Editing a nanobody against a Nostocales leucine-rich repeat protein

The target, a leucine-rich repeat domain-containing protein from Nostocales, or possibly one domain of it: MTEAELLQVIEKAARDGVTKLDLRFNQLSSLPAEIGQLTNLKILRLRGNPLPIPPEILDRPKPGDVKKILNFYFLLQ

The starting nanobody: QVQLVESGGGSVQAGGSLRLSCAASGSTFNIGLTGWFRQAPGKEREGVAALFWDDGDTYYANSVKGRFTVSLDNAKNTVYLQMNSLKPEDTALYYCAAIVLIPTDGSKYAYEKYWGQGTQVTVSA

The predicted pose of the binder on its target:
Amino acid sequence: MTEAELLQVIEKAARDGVTKLDLRFNQLSSLPAEIGQLTNLKILRLRGNPLPIPPEILDRPKPGDVKKILNFYFLLQ
Amino acid sequence: QVQLVESGGGSVQAGGSLRLSCAASGSTFNIGLTGWFRQAPGKEREGVAALFWDDGDTYYANSVKGRFTVSLDNAKNTVYLQMNSLKPEDTALYYCAAIVLIPTDGSKYAYEKYWGQGTQVTVSA
Repeated sequence: MTEAELLQVIEKAARDGVTKLDLRFNQLSSLPAEIGQLTNLKILRLRGNPLPIPPEILDRPKPGDVKKILNFYFLLQ
Repeated sequence: QVQLVESGGGSVQAGGSLRLSCAASGSTFNIGLTGWFRQAPGKEREGVAALFWDDGDTYYANSVKGRFTVSLDNAKNTVYLQMNSLKPEDTALYYCAAIVLIPTDGSKYAYEKYWGQGTQVTVSA
């Protein structure tokens, strides 16, 4: 998935007010700042992407904890 | 706006201990996460430890597990890094960074990163 395609997915998800977003196995190396637009998001699945996020953060305290994942991701940038 | 100031660096012999402080000032009630990083000359910056402000959860790099402990004093808005059993390989400039959630239009959030200026830790054999 390209960065441009990911931005389109994020924009649609924001319009639709989605609570879960599954991006596993999409060859993503980064997340755009626009991911913060998903204010209704409760679950974000990212396993299987070359992201600089330790796997244990992806599952803590539960799989897909959005705030912990994004706090950690942006800390590392 | 958040300002971070590191302190507590210095020189110690191998096996010694130091405690670093990362004092936050300004709009600190929106800090989500504080992390400690280090950079030795000629090496890339690496993450060392992190603490989530809301529930106290922590993360440690494998190279420091069991030796370093991160903690938060809410009353002082200060995150500490207790470094025990120090090795010459721990010699580096240590930085703290914080992620702050800033409200924007439409109930959205921006994740903003703020850095301290660093404190030197030197461990001699």

The site is mostly helical. Target Leu70, Asn71, Phe72, Phe74, Leu75 and Leu76 form a largely nonpolar surface, which meets the binder's CDR1, CDR2, CDR3 and framework Phe37. Nearby, target Arg60 and Lys68 present positive charge to CDR2. Numbering runs sequentially along each chain, without an antibody scheme.

All structures and binding outcomes here are computed, and none is measured. Each step edits the incumbent, the best design so far, and is compared with it.

The first step is Asp57Glu, and this form of the binder is predicted to grip the target about as tightly as the start. Both acids at this CDR2 position form salt bridges with target Arg60 and Lys68, whose flexible side chains can presumably accommodate the extra carbon. The edit is not kept.

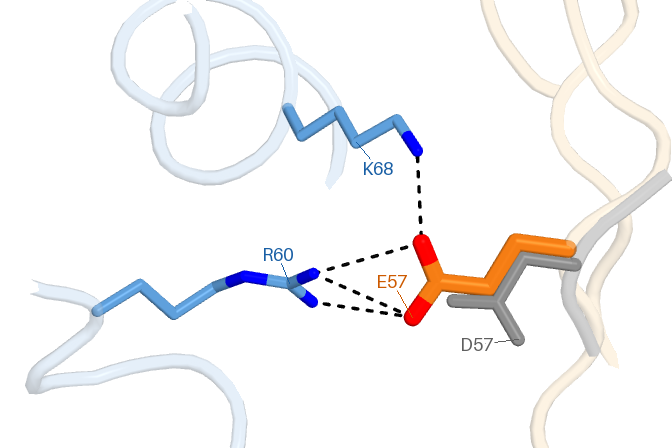
Asp57Glu beside target Arg60 and Lys68, with the old side chain gray, the new one orange and target residues blue. Only one of the repeated predictions is pictured each time, with dashes for its possible hydrogen bonds; the discussion ignores those that don't recur across predictions.

In the Ala50Thr+Leu101His+Tyr111Gly+Lys113Ile variant, the predicted bond with the target is far weaker than in the incumbent. No reliable binding geometry emerges, so only the old contacts offer clues. In CDR3, Tyr111 lies against target Leu70, Asn71 and Phe74, while Lys113 hydrogen-bonds to the backbone of target Leu75 and Gln77. Glycine removes the ring and isoleucine removes the side-chain donor. Either could be costly, but the blame cannot be divided among the four edits.

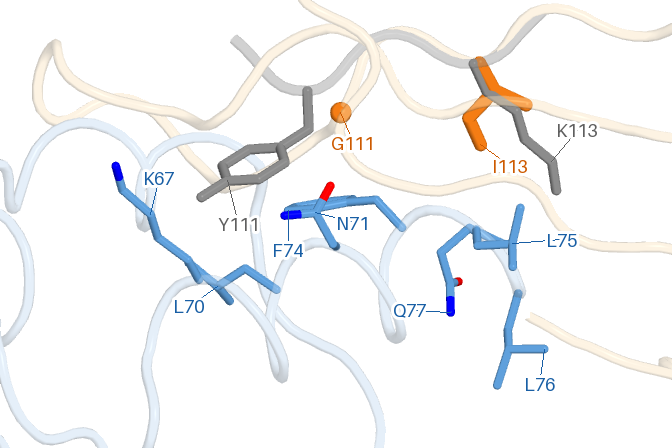
Lys113Ile and Tyr111Gly, laid onto the earlier design's pose, near target Leu70, Asn71, Phe74, Leu75 and Gln77.

Judged against the incumbent, the Ile99Leu variant's predicted hold is far looser. Ile99, in CDR3, rests on target Asn71, Phe74 and Leu75, and with leucine the complex cannot be placed with confidence. The two side chains have the same size but branch at different carbons, so this position may need isoleucine's shape, either for packing or to set the loop's conformation.

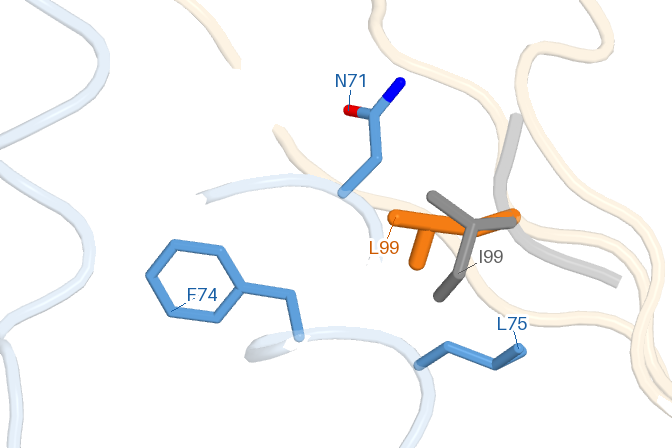
Ile99Leu with target Asn71, Phe74 and Leu75.

The Leu33Ile form is predicted to grip more tightly, and becomes the incumbent. This CDR1 residue touches target Asn71, Phe72 and Leu75 both before and after. Around it, binder Phe52 gains contact with target Ile57, binder Asp57 settles against target Arg60, and binder Ile99 leaves target Asn71. Branching nearer the backbone may seat the neighboring loops better, though the contacts alone do not establish why.

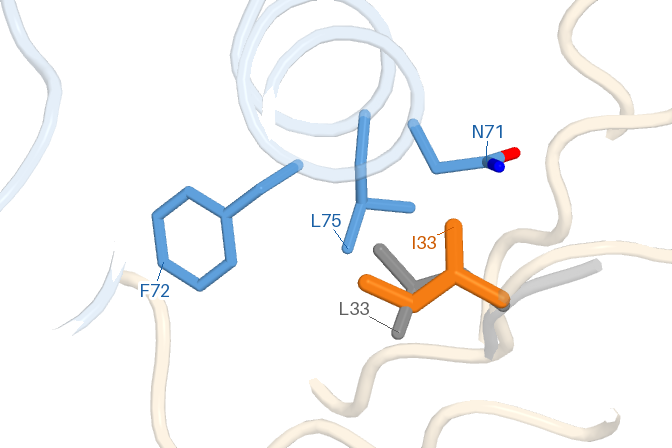
Leu33Ile with target Asn71, Phe72 and Leu75.

With Asp57Glu on this new background, the modelled bond is about as strong as in the incumbent. The salt bridges to target Arg60 and Lys68 persist, although binder Thr58 loses its backbone hydrogen bond to that arginine. Charge seems to matter more here than length, and Asp57 stays.

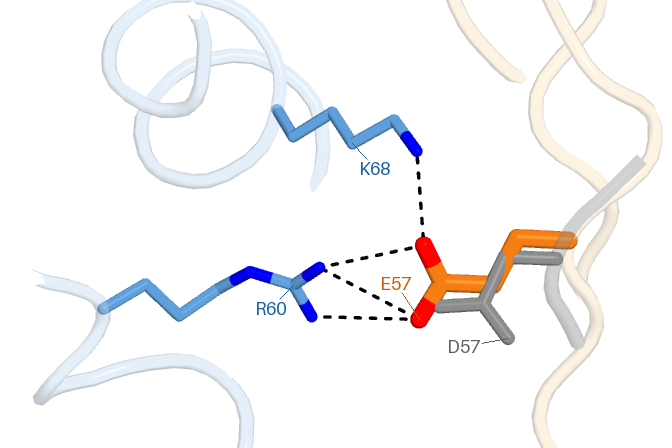
Asp57Glu between target Arg60 and Lys68.

The Lys108Gly variant's predicted hold is neither firmer nor looser. Lys108, in CDR3, leans on target Gln37 and Thr39, whereas glycine only grazes that area. Removing the whole side chain has little effect, which suggests these contacts contribute little. The incumbent stands.

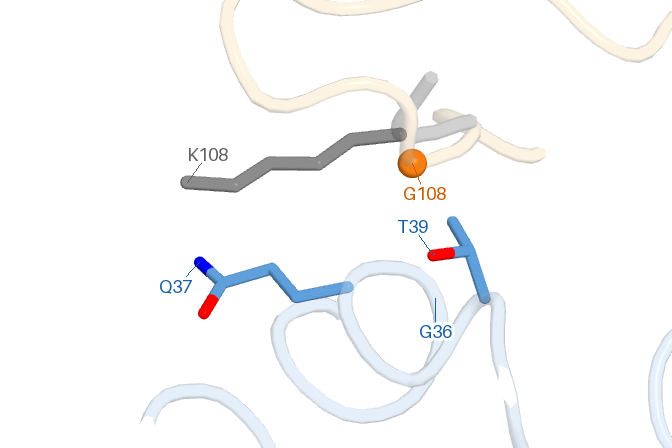
Lys108Gly near target Gly36, Gln37 and Thr39.

The Phe52Trp+Asp57Glu+Lys108Pro+Tyr111Phe form is expected to grip about as tightly as the incumbent. In CDR2, Trp52 keeps phenylalanine's contacts with target Ile57, Lys68 and Phe72 and adds a hydrogen bond to that lysine's backbone, something its ring NH makes possible. Glu57 keeps the salt bridges, Pro108 still meets target Gln37, and Phe111 covers the same surface as tyrosine. The binder's Thr58 hydrogen bond is lost again. With no net gain, nothing is carried forward.

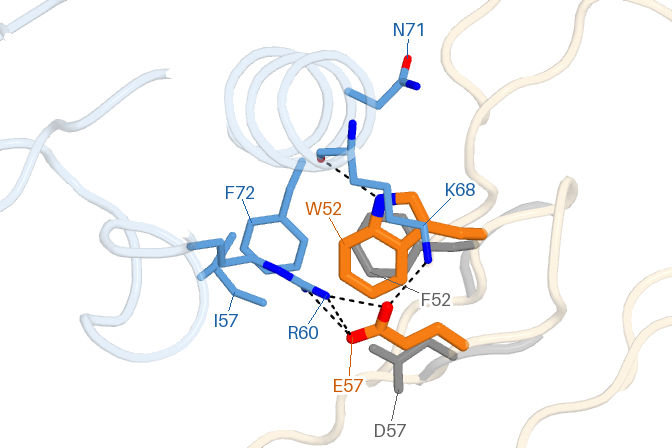
Phe52Trp and Asp57Glu with target Ile57, Arg60, Lys68 and Phe72.

In the Tyr111Gln variant, the predicted bond is far weaker. The tyrosine spans target Leu70, Asn71 and Phe74, but glutamine reaches only the phenylalanine. Binder Ile99 and Leu101 pick up contact with target Asn71, evidently without making up the loss. A flexible, polar side chain seems a poor substitute for a broad ring on this surface.

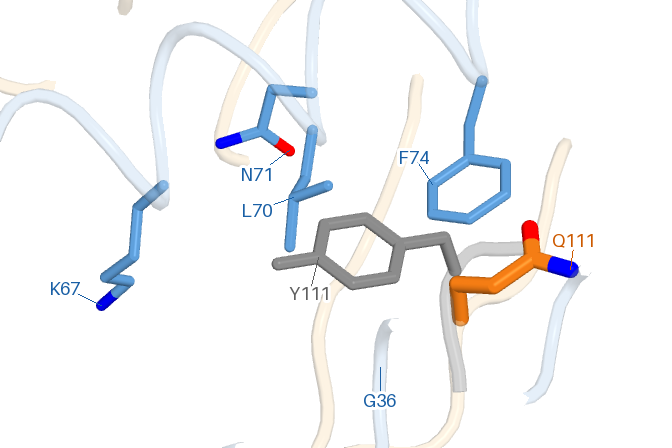
Tyr111Gln with target Leu70, Asn71 and Phe74.

The Ala50Phe variant's computed hold is about level with the incumbent's. Alanine at this CDR2 position hardly reaches target Leu75, while phenylalanine lies against target Phe72, Leu75 and Leu76. There is room for a ring, but the added contact brings no clear benefit, for reasons the contacts do not reveal. Ala50 stays.

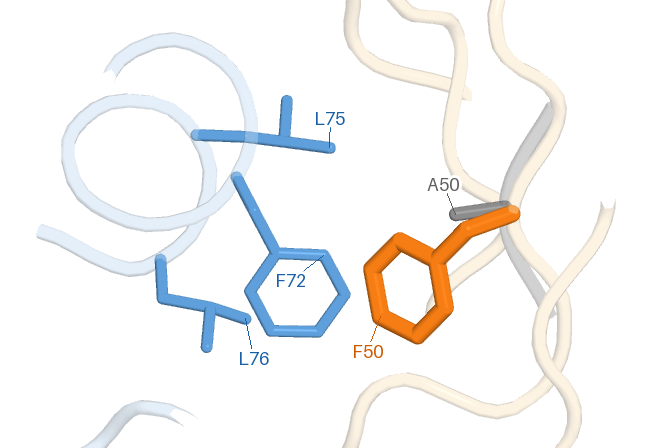
Ala50Phe with target Phe72, Leu75 and Leu76.

The Gly35Ala form is predicted to grip less tightly. The added methyl group in CDR1 turns a glancing contact with target Leu75 into a direct one, while binder Asp57 stops resting against target Arg60. Glycine may leave space that the target's leucine needs, so that even a methyl nudges the binder out of position.

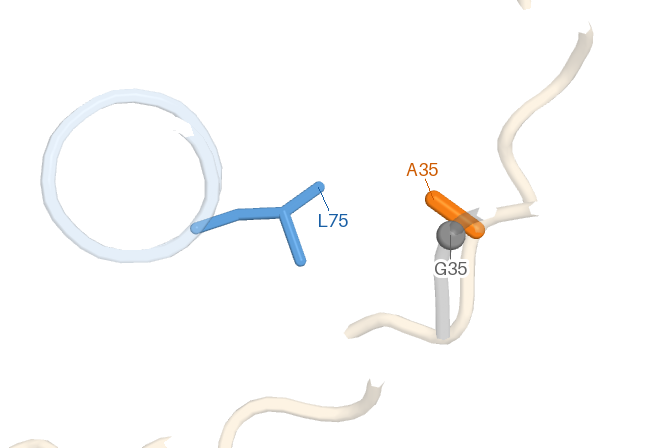
Gly35Ala beside target Leu75.

In the Phe52Tyr+Tyr59Ser+Lys108His+Tyr111Val variant, the modelled bond is far weaker. Tyr52 hydrogen-bonds to the backbone of target Lys68 but loses target Ile57 and Phe72. In CDR2, Tyr59 covers target Pro54, Glu56, Ile57 and Phe72, whereas serine only brushes the last of these. His108 still meets target Gln37, and Val111 retains only target Phe74. Lost aromatic packing is the likely cost, though no edit is isolated.

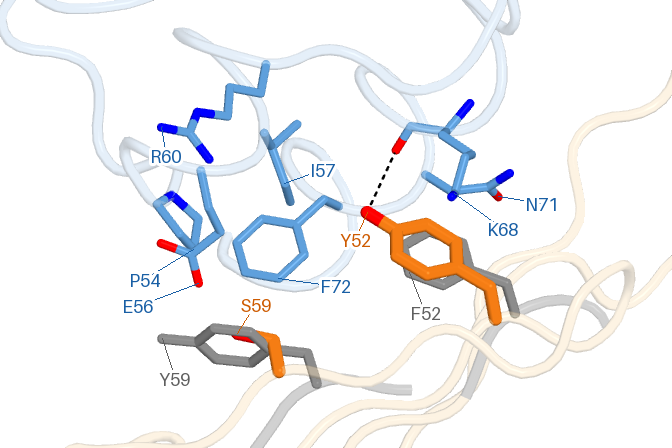
Phe52Tyr and Tyr59Ser with target Pro54, Glu56, Ile57, Lys68 and Phe72.

Against the incumbent, the predicted hold of Phe52Asp+Asp57Phe+Tyr59Lys+Ala98Leu is far looser. Asp52 forms a salt bridge with target Lys68 and Lys59 with target Glu56. Phe57 moves onto target Ile57 and Phe72, giving up the old pairing with target Arg60 and Lys68, and Leu98 in CDR3 finds no lasting contact. The new charge pairs apparently cannot replace the original arrangement of rings on nonpolar surface and an acid beside the basic residues.

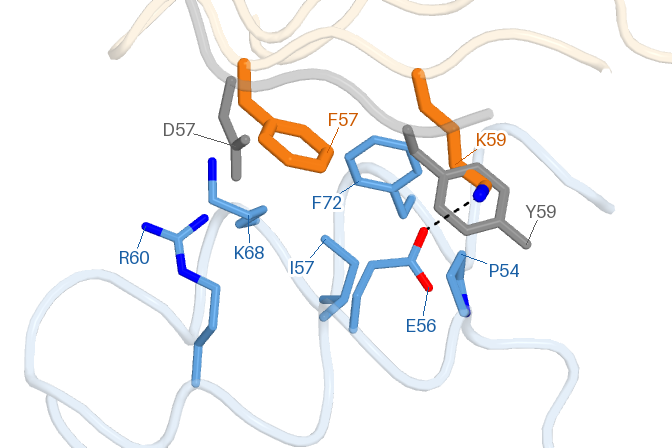
Tyr59Lys and Asp57Phe with target Glu56, Ile57, Arg60, Lys68 and Phe72.

The Ser107Asn form is predicted to grip about as tightly as the incumbent. Either small polar side chain at this CDR3 position only skims target Thr39, which fits a place at the rim of the interface. The edit is not kept.

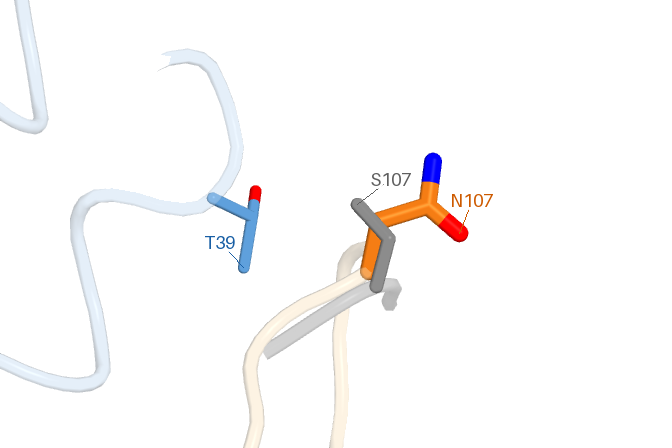
Ser107Asn near target Thr39.

In the Phe52Trp+Asp57Glu+Leu101Asn+Tyr109Ile variant, the predicted bond is stronger, and it becomes the incumbent. Trp52 again hydrogen-bonds to the backbone of target Lys68, and Glu57 keeps its salt bridges. In CDR3, Leu101 and Tyr109 had made only marginal contact. Now Asn101 hydrogen-bonds to target Asn71, and the backbone of Ile109 to that of target Gly36. Binder Tyr111 also trades target Asn71 for Gly36. Since Trp52 and Glu57 appeared earlier in a combination that brought no gain, the CDR3 edits are plausible contributors, but neither is tested alone.

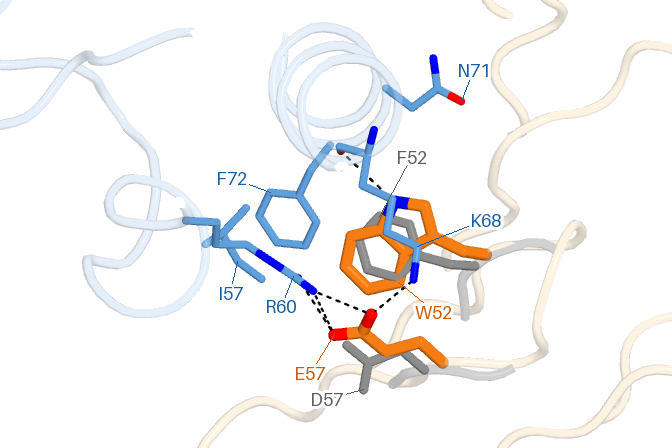
Phe52Trp and Asp57Glu with target Ile57, Arg60, Lys68 and Phe72.

The Asp55Asn+Glu57Phe+Ala98Ile+Lys113Ile variant's predicted hold is far looser than the new incumbent's. No dependable model of the complex results. The edits remove both CDR2 acids that pair with target Lys68, one of which also pairs with target Arg60. They also remove the binder lysine that hydrogen-bonds to target Leu75 and Gln77, and add bulk at binder position 98. Losing these polar anchors together is a plausible cause.

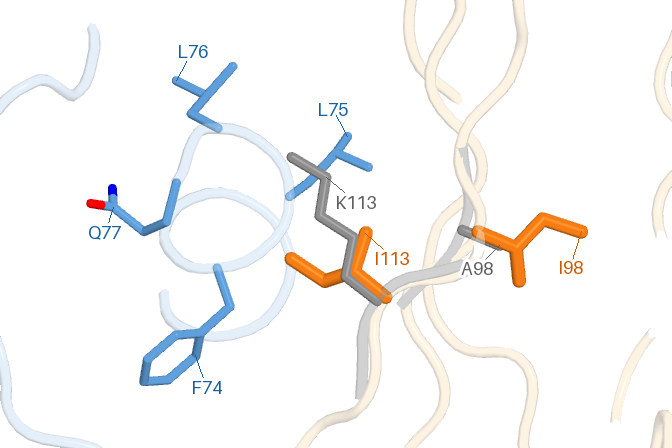
Lys113Ile and Ala98Ile, laid onto the earlier design's pose, near target Phe74, Leu75, Leu76 and Gln77.

The Tyr111Phe form is expected to grip just about as tightly. Both rings lie against target Gly36, Leu70 and Phe74, so the hydroxyl appears dispensable. Tyr111 stays.

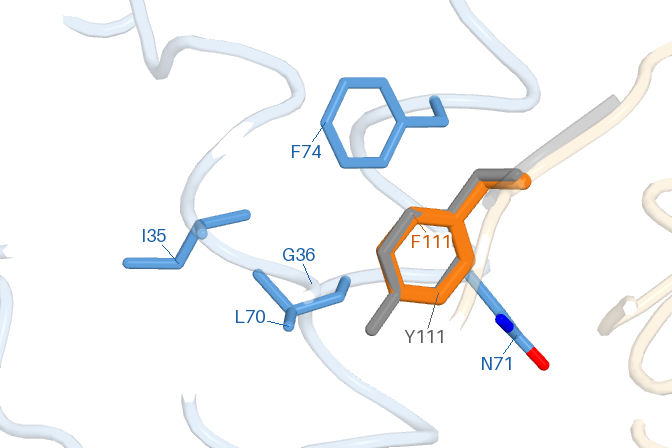
Tyr111Phe with target Gly36, Leu70 and Phe74.

In the Ala50Lys+Glu57Arg+Ile109Val+Tyr111Gln variant, the computed bond is weaker. Lys50 lies along target Phe72, Leu75 and Leu76, bringing a charge to a nonpolar patch. Arg57 cannot pair with target Arg60 and Lys68, although binder Asp54 now reaches that lysine. Val109 touches target Thr39 but lacks the backbone bond to target Gly36, and Gln111 again keeps only target Phe74. Only the glutamine has been tried alone, on an earlier incumbent, and it may explain much of the decline.

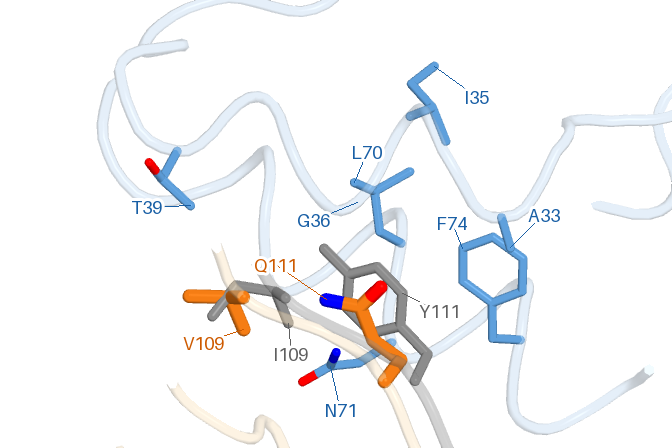
Tyr111Gln and Ile109Val with target Gly36, Thr39, Leu70 and Phe74.

Judged against the incumbent, the Tyr111Ile variant's predicted hold is looser. Isoleucine keeps target Phe74 but loses target Gly36 and Leu70, and binder Ile109 loses its backbone hydrogen bond. Being nonpolar is apparently not enough here, since a flat ring seems to bridge the surface and support the neighboring loop.

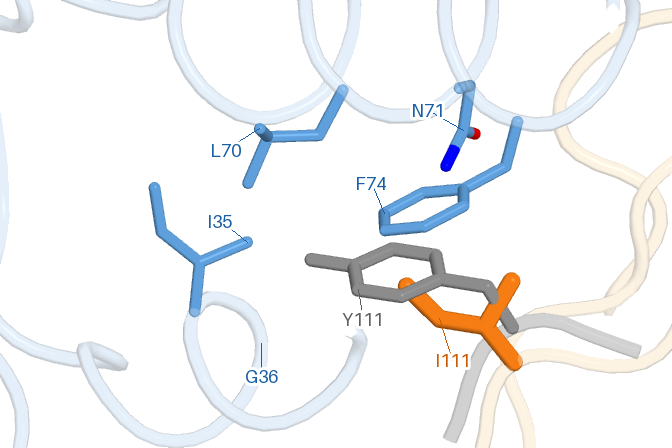
Tyr111Ile with target Gly36, Leu70 and Phe74.

The best design overall carries Leu33Ile+Phe52Trp+Asp57Glu+Leu101Asn+Tyr109Ile. It is predicted to bind far better than the start, with a confidently modelled interface.

Its sequence: QVQLVESGGGSVQAGGSLRLSCAASGSTFNIGITGWFRQAPGKEREGVAALWWDDGETYYANSVKGRFTVSLDNAKNTVYLQMNSLKPEDTALYYCAAIVNIPTDGSKIAYEKYWGQGTQVTVSA

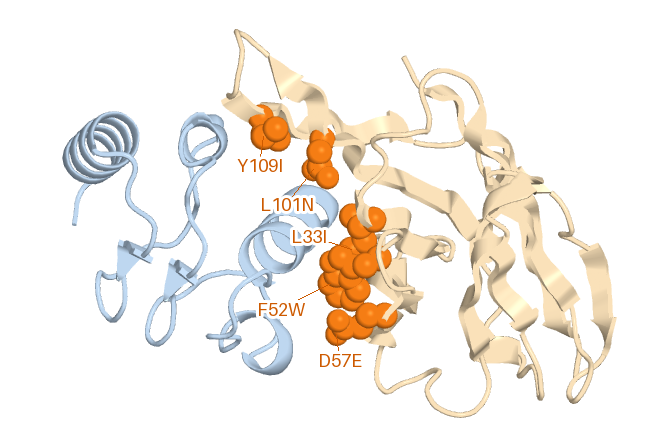
The final complex, with the target pale blue, the binder pale orange and side chains that differ from the start as orange spheres.

The predictions favor a closely fitted nonpolar center against target Phe72, Phe74 and Leu75. On the binder, that means isoleucine rather than leucine at both 33 and 99, glycine at 35, and the framework Phe37 alongside. Aromatic rings surround this center: tyrosine or phenylalanine at 111, where the evidence is clearest, tryptophan or phenylalanine at 52, and tyrosine at 59.

At the edges, the favored designs keep binder Asp55 and either acid at 57 facing the target's basic Arg60 and Lys68, with binder Lys113 bonding to the backbone at the target's C-terminal end. Binder Asn101 and Ile109 add hydrogen bonds, though their support, like that for positions 55, 59 and 113, comes only from combined edits. Binder positions 107 and 108 tolerate the changes tried, and a ring at 50 gains nothing. The predictions argue against a nonaromatic residue at 111, added bulk at 35 and leucine at 99, and more tentatively against stripping CDR2 of its acids or rings.